Client: My target is a Helicobacter dihydroneopterin aldolase/epimerase domain-containing protein: MEYVIFLEDWILEVVIGILPFEREKRQKIKLEGEFCYFKNQGESFLDYRELREFFKEAFLNEFGLLEEALEYFSKEIPKRFSQIQSYKITITKLEIFEDCKVAMQISHKIC

My starting design is an 89-residue minibinder: MSEFKRRMAEARPIFDAVKARIRTLDPLLPPGVEMAIGPLLYPDALIVWVYLYDARTGRQELAMIRPIDPNSADSAYAEARRAIRRFLQ

This is the structural model for those sequences.
Amino acid sequence: MEYVIFLEDWILEVVIGILPFEREKRQKIKLEGEFCYFKNQGESFLDYRELREFFKEAFLNEFGLLEEALEYFSKEIPKRFSQIQSYKITITKLEIFEDCKVAMQISHKIC
Amino acid sequence: MSEFKRRMAEARPIFDAVKARIRTLDPLLPPGVEMAIGPLLYPDALIVWVYLYDARTGRQELAMIRPIDPNSADSAYAEARRAIRRFLQ
């Protein structure tokens, strides 16, 4: 059976970006994701609390570009969550401009 | 998880020392050129990254990304210096 976990509208304050003001103070971002996994008979459900903890730990890093944060997730998710077959993750910078928001998305599909 | 937090606490002084050494290169940066330095902590490695950004042209470049340990400050400095000079050419 195929299941999808959604992380929606998760606001975090993090250090991210390469501009001088971004290195010195945290900014609000929105983290959203879809995580597809298969569950065979006898296997446990994927615990969404572990997904949440993974991202909290990852953002102890002070990433540069949005792409680099997303690349970090792409390297570490397969190691930590062997059940996940595909995912889509979006980070939105909420405060970079007065009149627009900037988002970056990574998508990985196996199924 | 407490292991990752413990590792981050151990990594911070190592990274801070390397960053401080690289920051002594700031006088080489002409007006409008900025250097951003940050850590990446993986379960099995501590990495420093350096980006160079020229505000006048919009050019940006990943100048260096490498593993570091407590003895890495001078070698990271030398590598960053070479990268700065390449970027400015």

What is the site like?

Consultant: It spans two target loops, Ile18 to Leu19 and Asn61 to Leu65, and helical residues including Pro20, Arg23, Glu57, Leu60, Glu68, Tyr72 and Glu76. All structures and outcomes here are computed, with no experimental confirmation. Each variant is built on and compared with the incumbent, the best design so far.

Client: Binder Pro39 grazes target Asn61 and Glu62, while binder Tyr51 lies against target Ile18 and Leu65 and hydrogen-bonds to Glu68. What's the verdict on Pro39Tyr with Tyr51Leu?

Consultant: Unfavourable, with weaker predicted binding. No reliable pose emerges. Leucine cannot make that hydrogen bond, and tyrosine may crowd position 39, but either edit could be responsible.

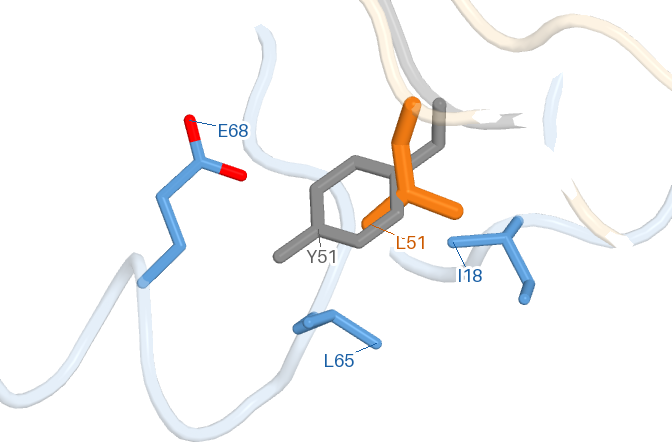
Tyr51Leu beside target Ile18, Leu65 and Glu68, with the old side chain gray, the new one orange and target residues blue. Here and below, any dashes link polar atoms that lie close in one sampled model; the text goes by what most predictions agree on, which may be fewer bonds.

Client: Binder Tyr42 touches target Tyr72, Lys75 and Glu76, and binder Gln60 meets target Ile18. Following Tyr42Glu and Gln60Ala, how does the variant compare with the incumbent?

Consultant: It is predicted to bind comparably, so neither edit stays. Glu42 makes no lasting contact and Ala60 only brushes target Ile18, suggesting that the original contacts are dispensable here.

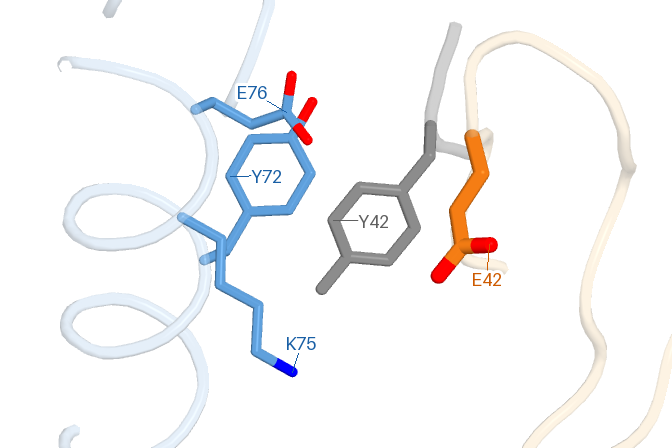
Tyr42Glu with target Tyr72, Lys75 and Glu76.

Client: Binder Trp49, on strand 2, rests against target Arg23, Phe63 and Gly64. I need a binder at least as good as the incumbent. Does Trp49Gln clear that bar?

Consultant: No, it is predicted to fall far short, and its placement is uncertain. The broad indole ring probably covers this patch in a way that smaller, polar glutamine cannot.

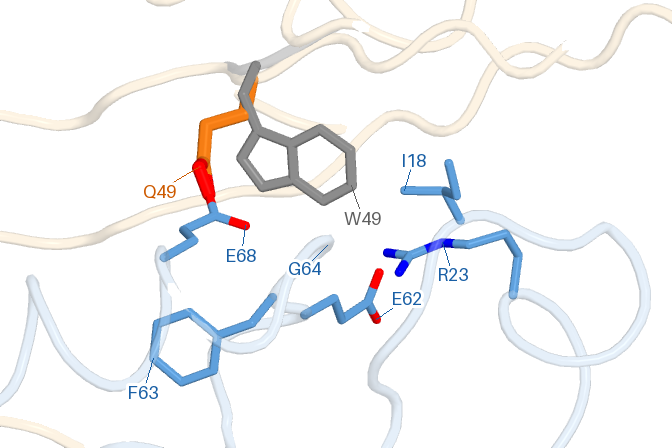
Trp49Gln among target residues including Arg23, Phe63 and Gly64.

Client: Binder Phe4, on helix 1, contacts target Glu57 and Leu60, and binder Leu62, on strand 3, skims target Glu68. Does Phe4Val with Leu62Ile weaken the interaction?

Consultant: Yes, it weakens the modelled interaction, leaving no dependable pose. Valine may be too short and suits helices poorly, though the two edits' effects cannot be separated.

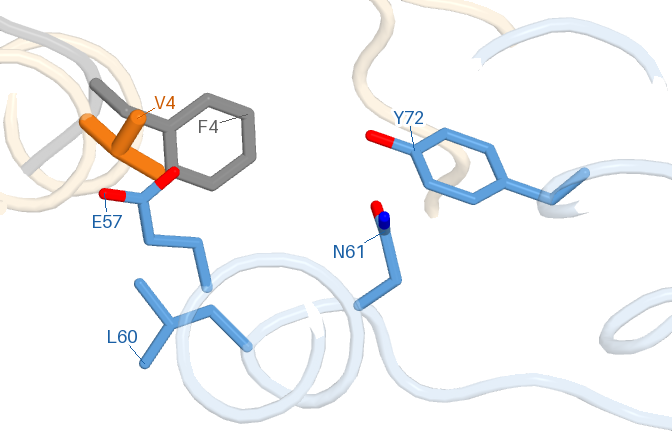
Phe4Val with target Glu57, Leu60, Asn61 and Tyr72.

Client: Could Phe4Arg alone, replacing that same ring against target Glu57 and Leu60, weaken the interaction?

Consultant: Yes, it is expected to weaken it. Arginine could in principle pair with target Glu57, but no trustworthy pose shows that. A charged group may be a poor neighbour for target Leu60.

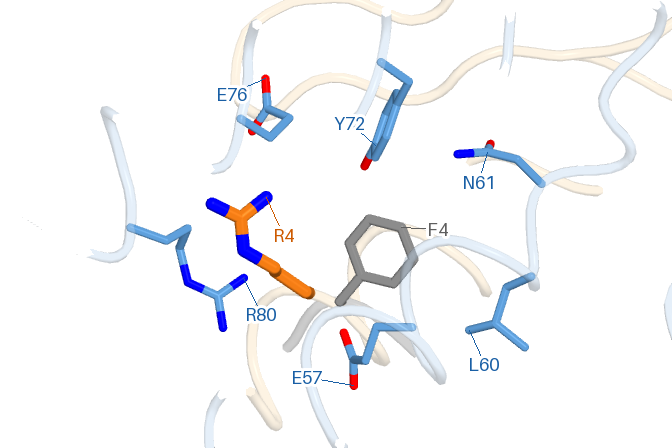
Phe4Arg among target residues including Glu57, Leu60 and Asn61.

Client: Binder Tyr53, on strand 2, leans on target Leu19. What's the verdict on Tyr53Phe?

Consultant: Neutral. Predicted binding is essentially unchanged, and the incumbent stays. Phenylalanine touches target Leu19 only lightly, and the missing hydroxyl seems to matter little.

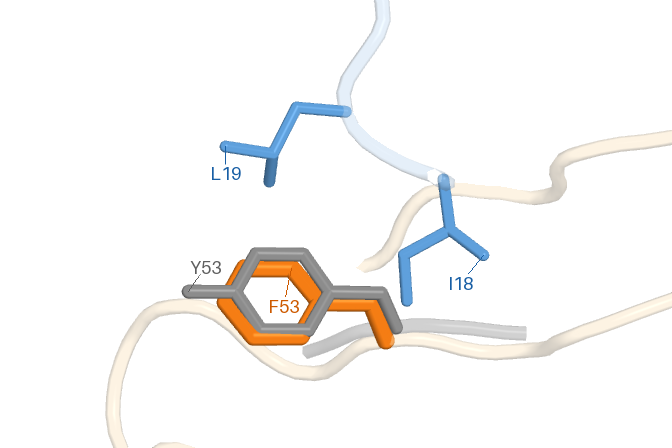
Tyr53Phe beside target Ile18 and Leu19.

Client: Binder Ala36, on strand 1, sits against target Ile18 and Arg23. Following Ala36Ser plus Tyr42Glu, which removes the ring beside target Tyr72, Lys75 and Glu76, how does binding compare?

Consultant: It is predicted to be far worse, with no settled pose. Tyr42Glu is tolerated in its earlier pairing, so suspicion falls on serine's hydroxyl in a snug, partly nonpolar spot, although that edit is not isolated.

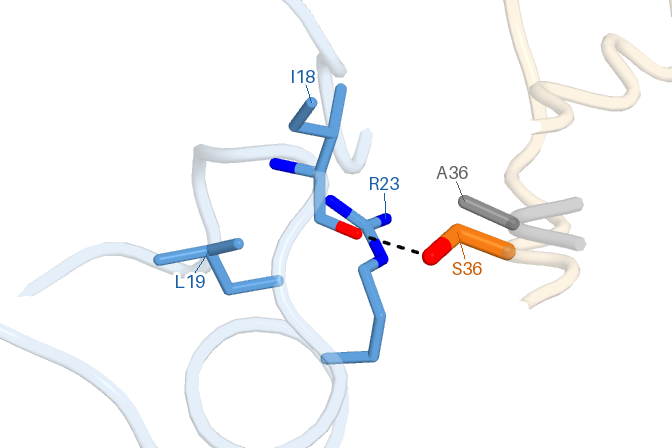
Ala36Ser with target Ile18, Leu19 and Arg23.

Client: Binder Pro43, in a loop, touches target Glu76, and binder Trp49 covers target Arg23, Phe63 and Gly64. Does Pro43Tyr with Trp49Phe at least match the incumbent?

Consultant: No, its computed binding falls far short, and it cannot be placed reliably. As with glutamine, losing the indole may be costly, but replacing proline could also disturb the loop.

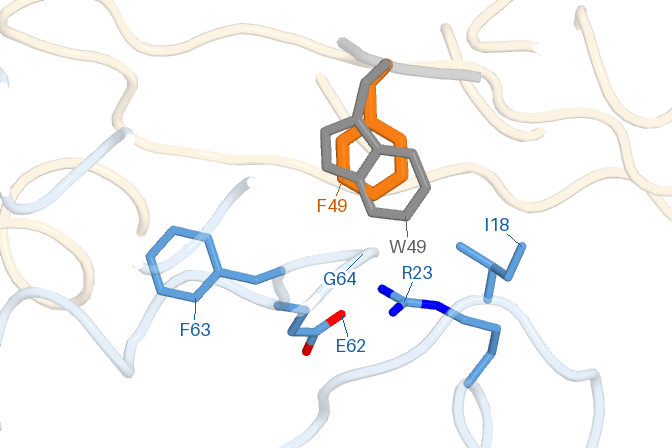
Trp49Phe, laid onto the earlier design's pose, near target Arg23, Phe63 and Gly64.

Client: Back to binder Phe4, against target Glu57 and Leu60. Does Phe4Met weaken the interaction?

Consultant: No, the modelled interaction is essentially unaffected, and the edit is not kept. Methionine retains the contact with target Glu57, though not Leu60. Being long and nonpolar may let it substitute where valine and arginine apparently cannot.

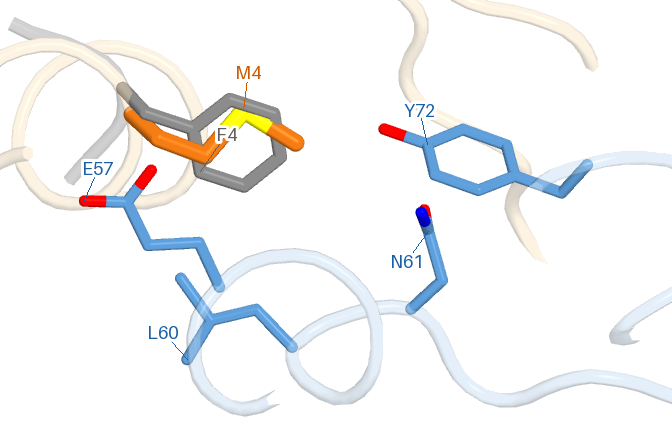
Phe4Met with target Glu57, Leu60, Asn61 and Tyr72.

Client: Binder Tyr51, on strand 2, touches target Ile18 and Leu65 and hydrogen-bonds to Glu68. Could Tyr51Arg weaken the interaction?

Consultant: Unlikely; it is predicted to strengthen it, and this variant becomes the incumbent. Arginine still lies along target Ile18 and Leu65 and forms a salt bridge with Glu68. That charge pairing probably explains the gain, although several other contacts shift, with binder Tyr53 moving from target Leu19 to Ile18.

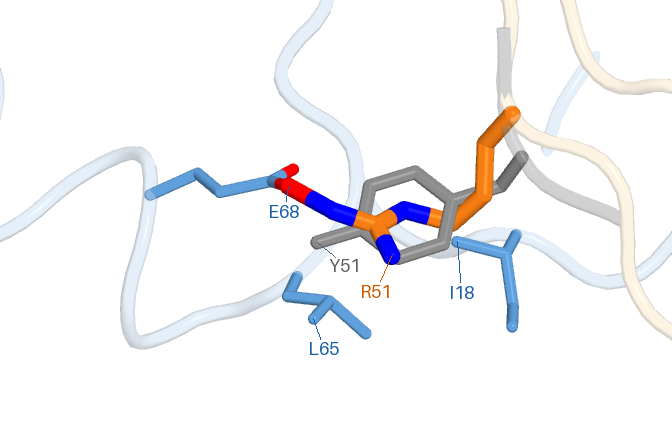
Tyr51Arg beside target Ile18, Leu65 and Glu68.

Client: Binder Met8, on helix 1, meets target Leu60 and Asn61, and binder Ala36 meets target Ile18 and Arg23. What's the verdict on Met8Arg with Ala36Thr?

Consultant: Strongly unfavourable, with much weaker predicted binding and no credible pose. A charge beside target Leu60 could be to blame, as could a branched, polar side chain in alanine's small space.

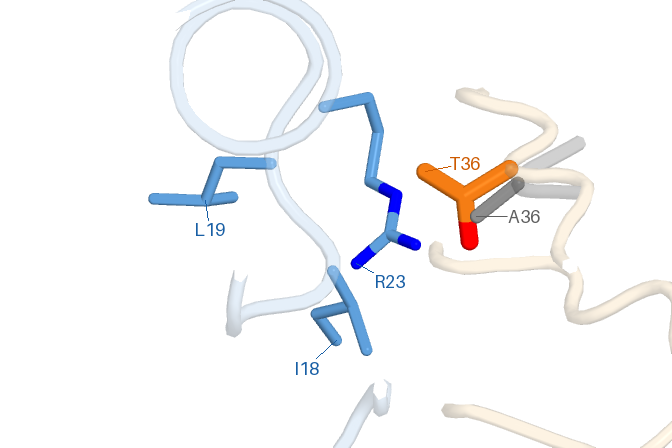
Ala36Thr with target Ile18, Leu19 and Arg23.

Client: Binder Leu41, on strand 1, hydrogen-bonds through its backbone to target Asn61 and Tyr72. Following Leu41Glu, how does the variant compare?

Consultant: It is expected to bind far worse, and its pose is unresolved. Those bonds do not explain this, since glutamate has the same backbone. Perhaps leucine supports the local structure, or this acidic site repels the added charge.

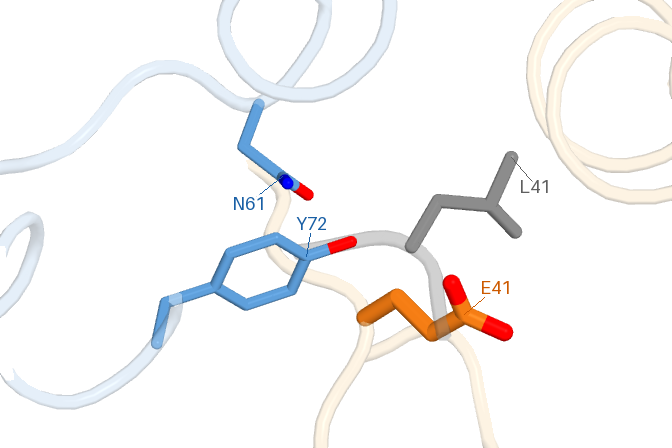
Leu41Glu beside target Asn61 and Tyr72.

Client: On strand 1, binder Glu34 touches target Pro20, and binder Tyr42 now touches target Tyr72 and Glu76. I need to match the incumbent at least. Does Glu34Phe with Tyr42Lys clear that bar?

Consultant: Yes, it is predicted to surpass it, and both edits carry forward. Phe34 rests on target Pro20, while Lys42 finds no stable partner. Binder Leu40 loses target Phe63, and binder Leu41 loses its bond to target Tyr72. An aromatic ring against proline is a plausible gain, but so is reduced negative charge, and neither edit is isolated.

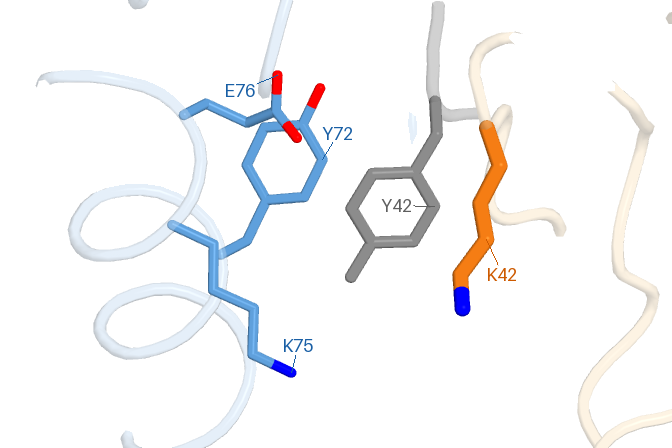
Tyr42Lys with target Tyr72, Lys75 and Glu76.

Client: Binder Leu40, on strand 1, now contacts target Tyr72, while binder Ile65, on strand 3, has no regular target partner. Does Leu40Ile with Ile65Arg weaken the interaction?

Consultant: No, predicted binding is about the same, so the incumbent stays. Ile40 reaches target Asn61, Phe63 and Tyr72, while Arg65 stays unengaged. Binder Pro39 and Trp49 gain hydrogen bonds to the backbone of target Glu62, yet the extra contacts bring no clear benefit.

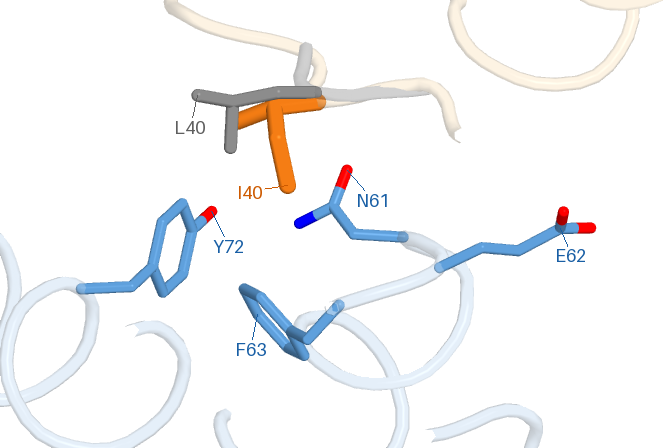
Leu40Ile with target Asn61, Glu62, Phe63 and Tyr72.

Client: Binder Ser2, near the chain's start, hydrogen-bonds to target Glu57, and binder Tyr53 touches target Ile18. Could Ser2Ala with Tyr53Leu weaken the interaction?

Consultant: Yes, the prediction is that it does. Ala2 loses the hydrogen bond and scarcely reaches target Glu57, while Leu53 still meets target Ile18. The cost may lie in the lost bond, the lost ring or both.

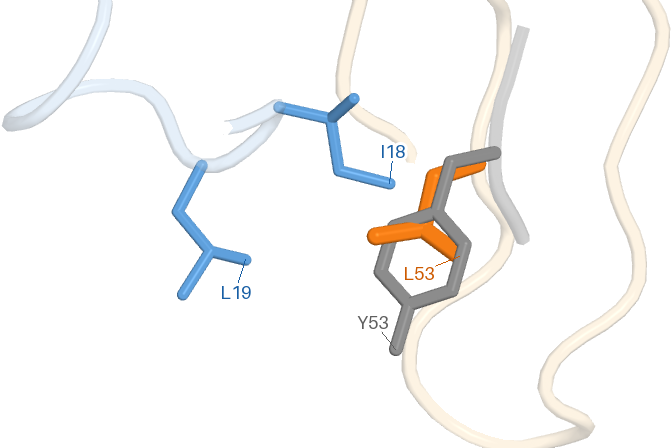
Tyr53Leu beside target Ile18 and Leu19.

Client: With binder Ser2 bonded to target Glu57 and binder Leu40 against target Tyr72, what's the verdict on Ser2Thr with Leu40Glu?

Consultant: Very unfavourable, with far weaker computed binding. Thr2 keeps the hydrogen bond, whereas Glu40 only grazes target Asn61 and Tyr72. Putting a charge in place of a nonpolar contact looks the likelier cause, though the pairing leaves that unproven.

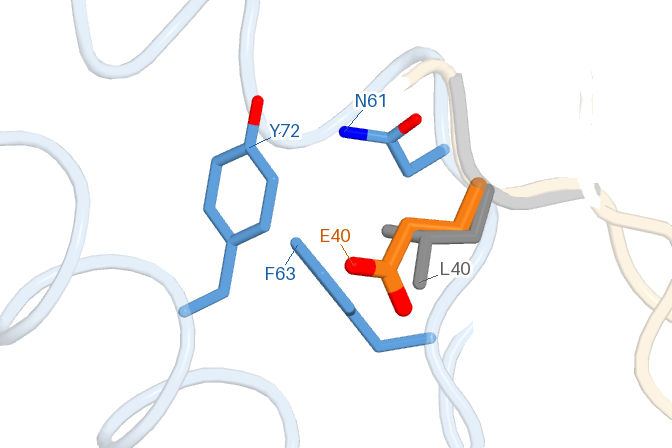
Leu40Glu with target Asn61, Phe63 and Tyr72.

Client: Binder Leu40 touches target Tyr72, and binder Lys42 has no consistent contact. Following Leu40Ile and Lys42Tyr, how does the variant compare with the incumbent?

Consultant: It is predicted to bind better, and both edits are kept. Ile40 contacts target Phe63 and Tyr72, and Tyr42 contacts target Tyr72 and Glu76. Binder Pro39 and Trp49 hydrogen-bond to target Glu62's backbone, and binder Leu41 regains its bond to target Tyr72. Since Leu40Ile with Ile65Arg is neutral, the restored tyrosine may matter, alone or together with isoleucine.

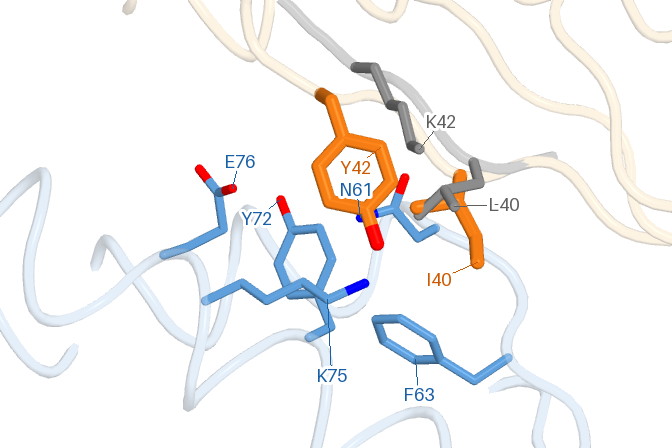
Leu40Ile and Lys42Tyr among target residues including Phe63, Tyr72 and Glu76.

Client: Binder Phe34 rests on target Pro20, and binder Ala36 on target Ile18 and Arg23. Is Phe34Trp with Ala36Leu at least as good as the incumbent?

Consultant: No, its predicted binding falls short. Trp34 stays on target Pro20, and Leu36 touches target Ile18, Pro20 and Arg23. However, binder Ile37 loses its backbone bond to target Arg23, and binder Tyr42 and Tyr53 lose target Glu76 and Leu19, respectively. The added bulk may nudge the strand out of place.

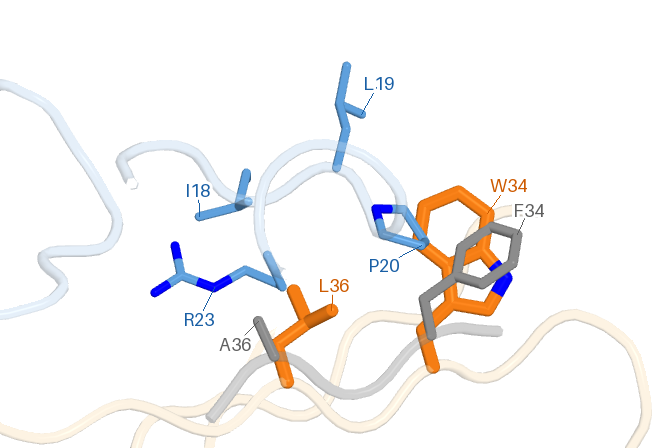
Ala36Leu and Phe34Trp with target Ile18, Leu19, Pro20 and Arg23.

Client: Which design is best overall?

Consultant: The one carrying Glu34Phe, Leu40Ile and Tyr51Arg, with tyrosine restored at position 42. It is predicted to bind far better than the start, with a confidently modelled interface: MSEFKRRMAEARPIFDAVKARIRTLDPLLPPGVFMAIGPILYPDALIVWVRLYDARTGRQELAMIRPIDPNSADSAYAEARRAIRRFLQ

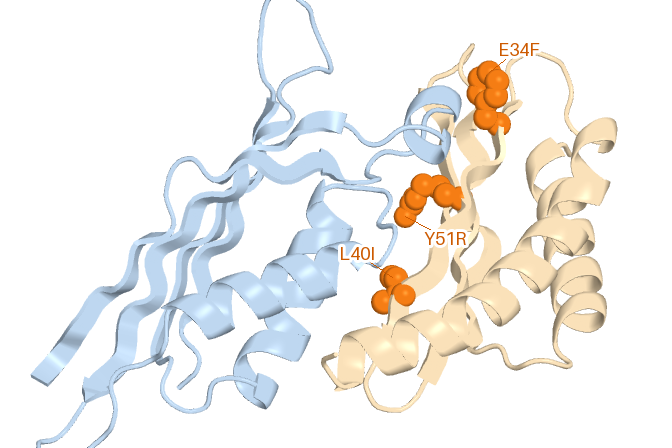
The whole final complex, with the target pale blue, the binder pale orange and side chains that differ from the start as orange spheres.

Client: So what does this target want from a binder?

Consultant: The predictions favour a sheet face with tryptophan at 49 over target Arg23, Phe63 and Gly64, and arginine at 51 pairing with target Glu68. Paired edits suggest phenylalanine at 34 against target Pro20, small alanine at 36, and isoleucine at 40 with tyrosine at 42 around target Tyr72. They also point to a ring at 53, methionine at 8 and a hydroxyl at 2. Position 4 suits a sizeable nonpolar side chain, and 41 is best left as leucine.

The clearest things to avoid are glutamine at 49, glutamate at 41 and arginine at 4. With less certainty, the predictions also disfavour a smaller ring at 49, polar or bulky residues at 36, and charge at 8 or 40. Although the site is acidic, added positive charge clearly helps predicted binding only where it meets a well-placed partner.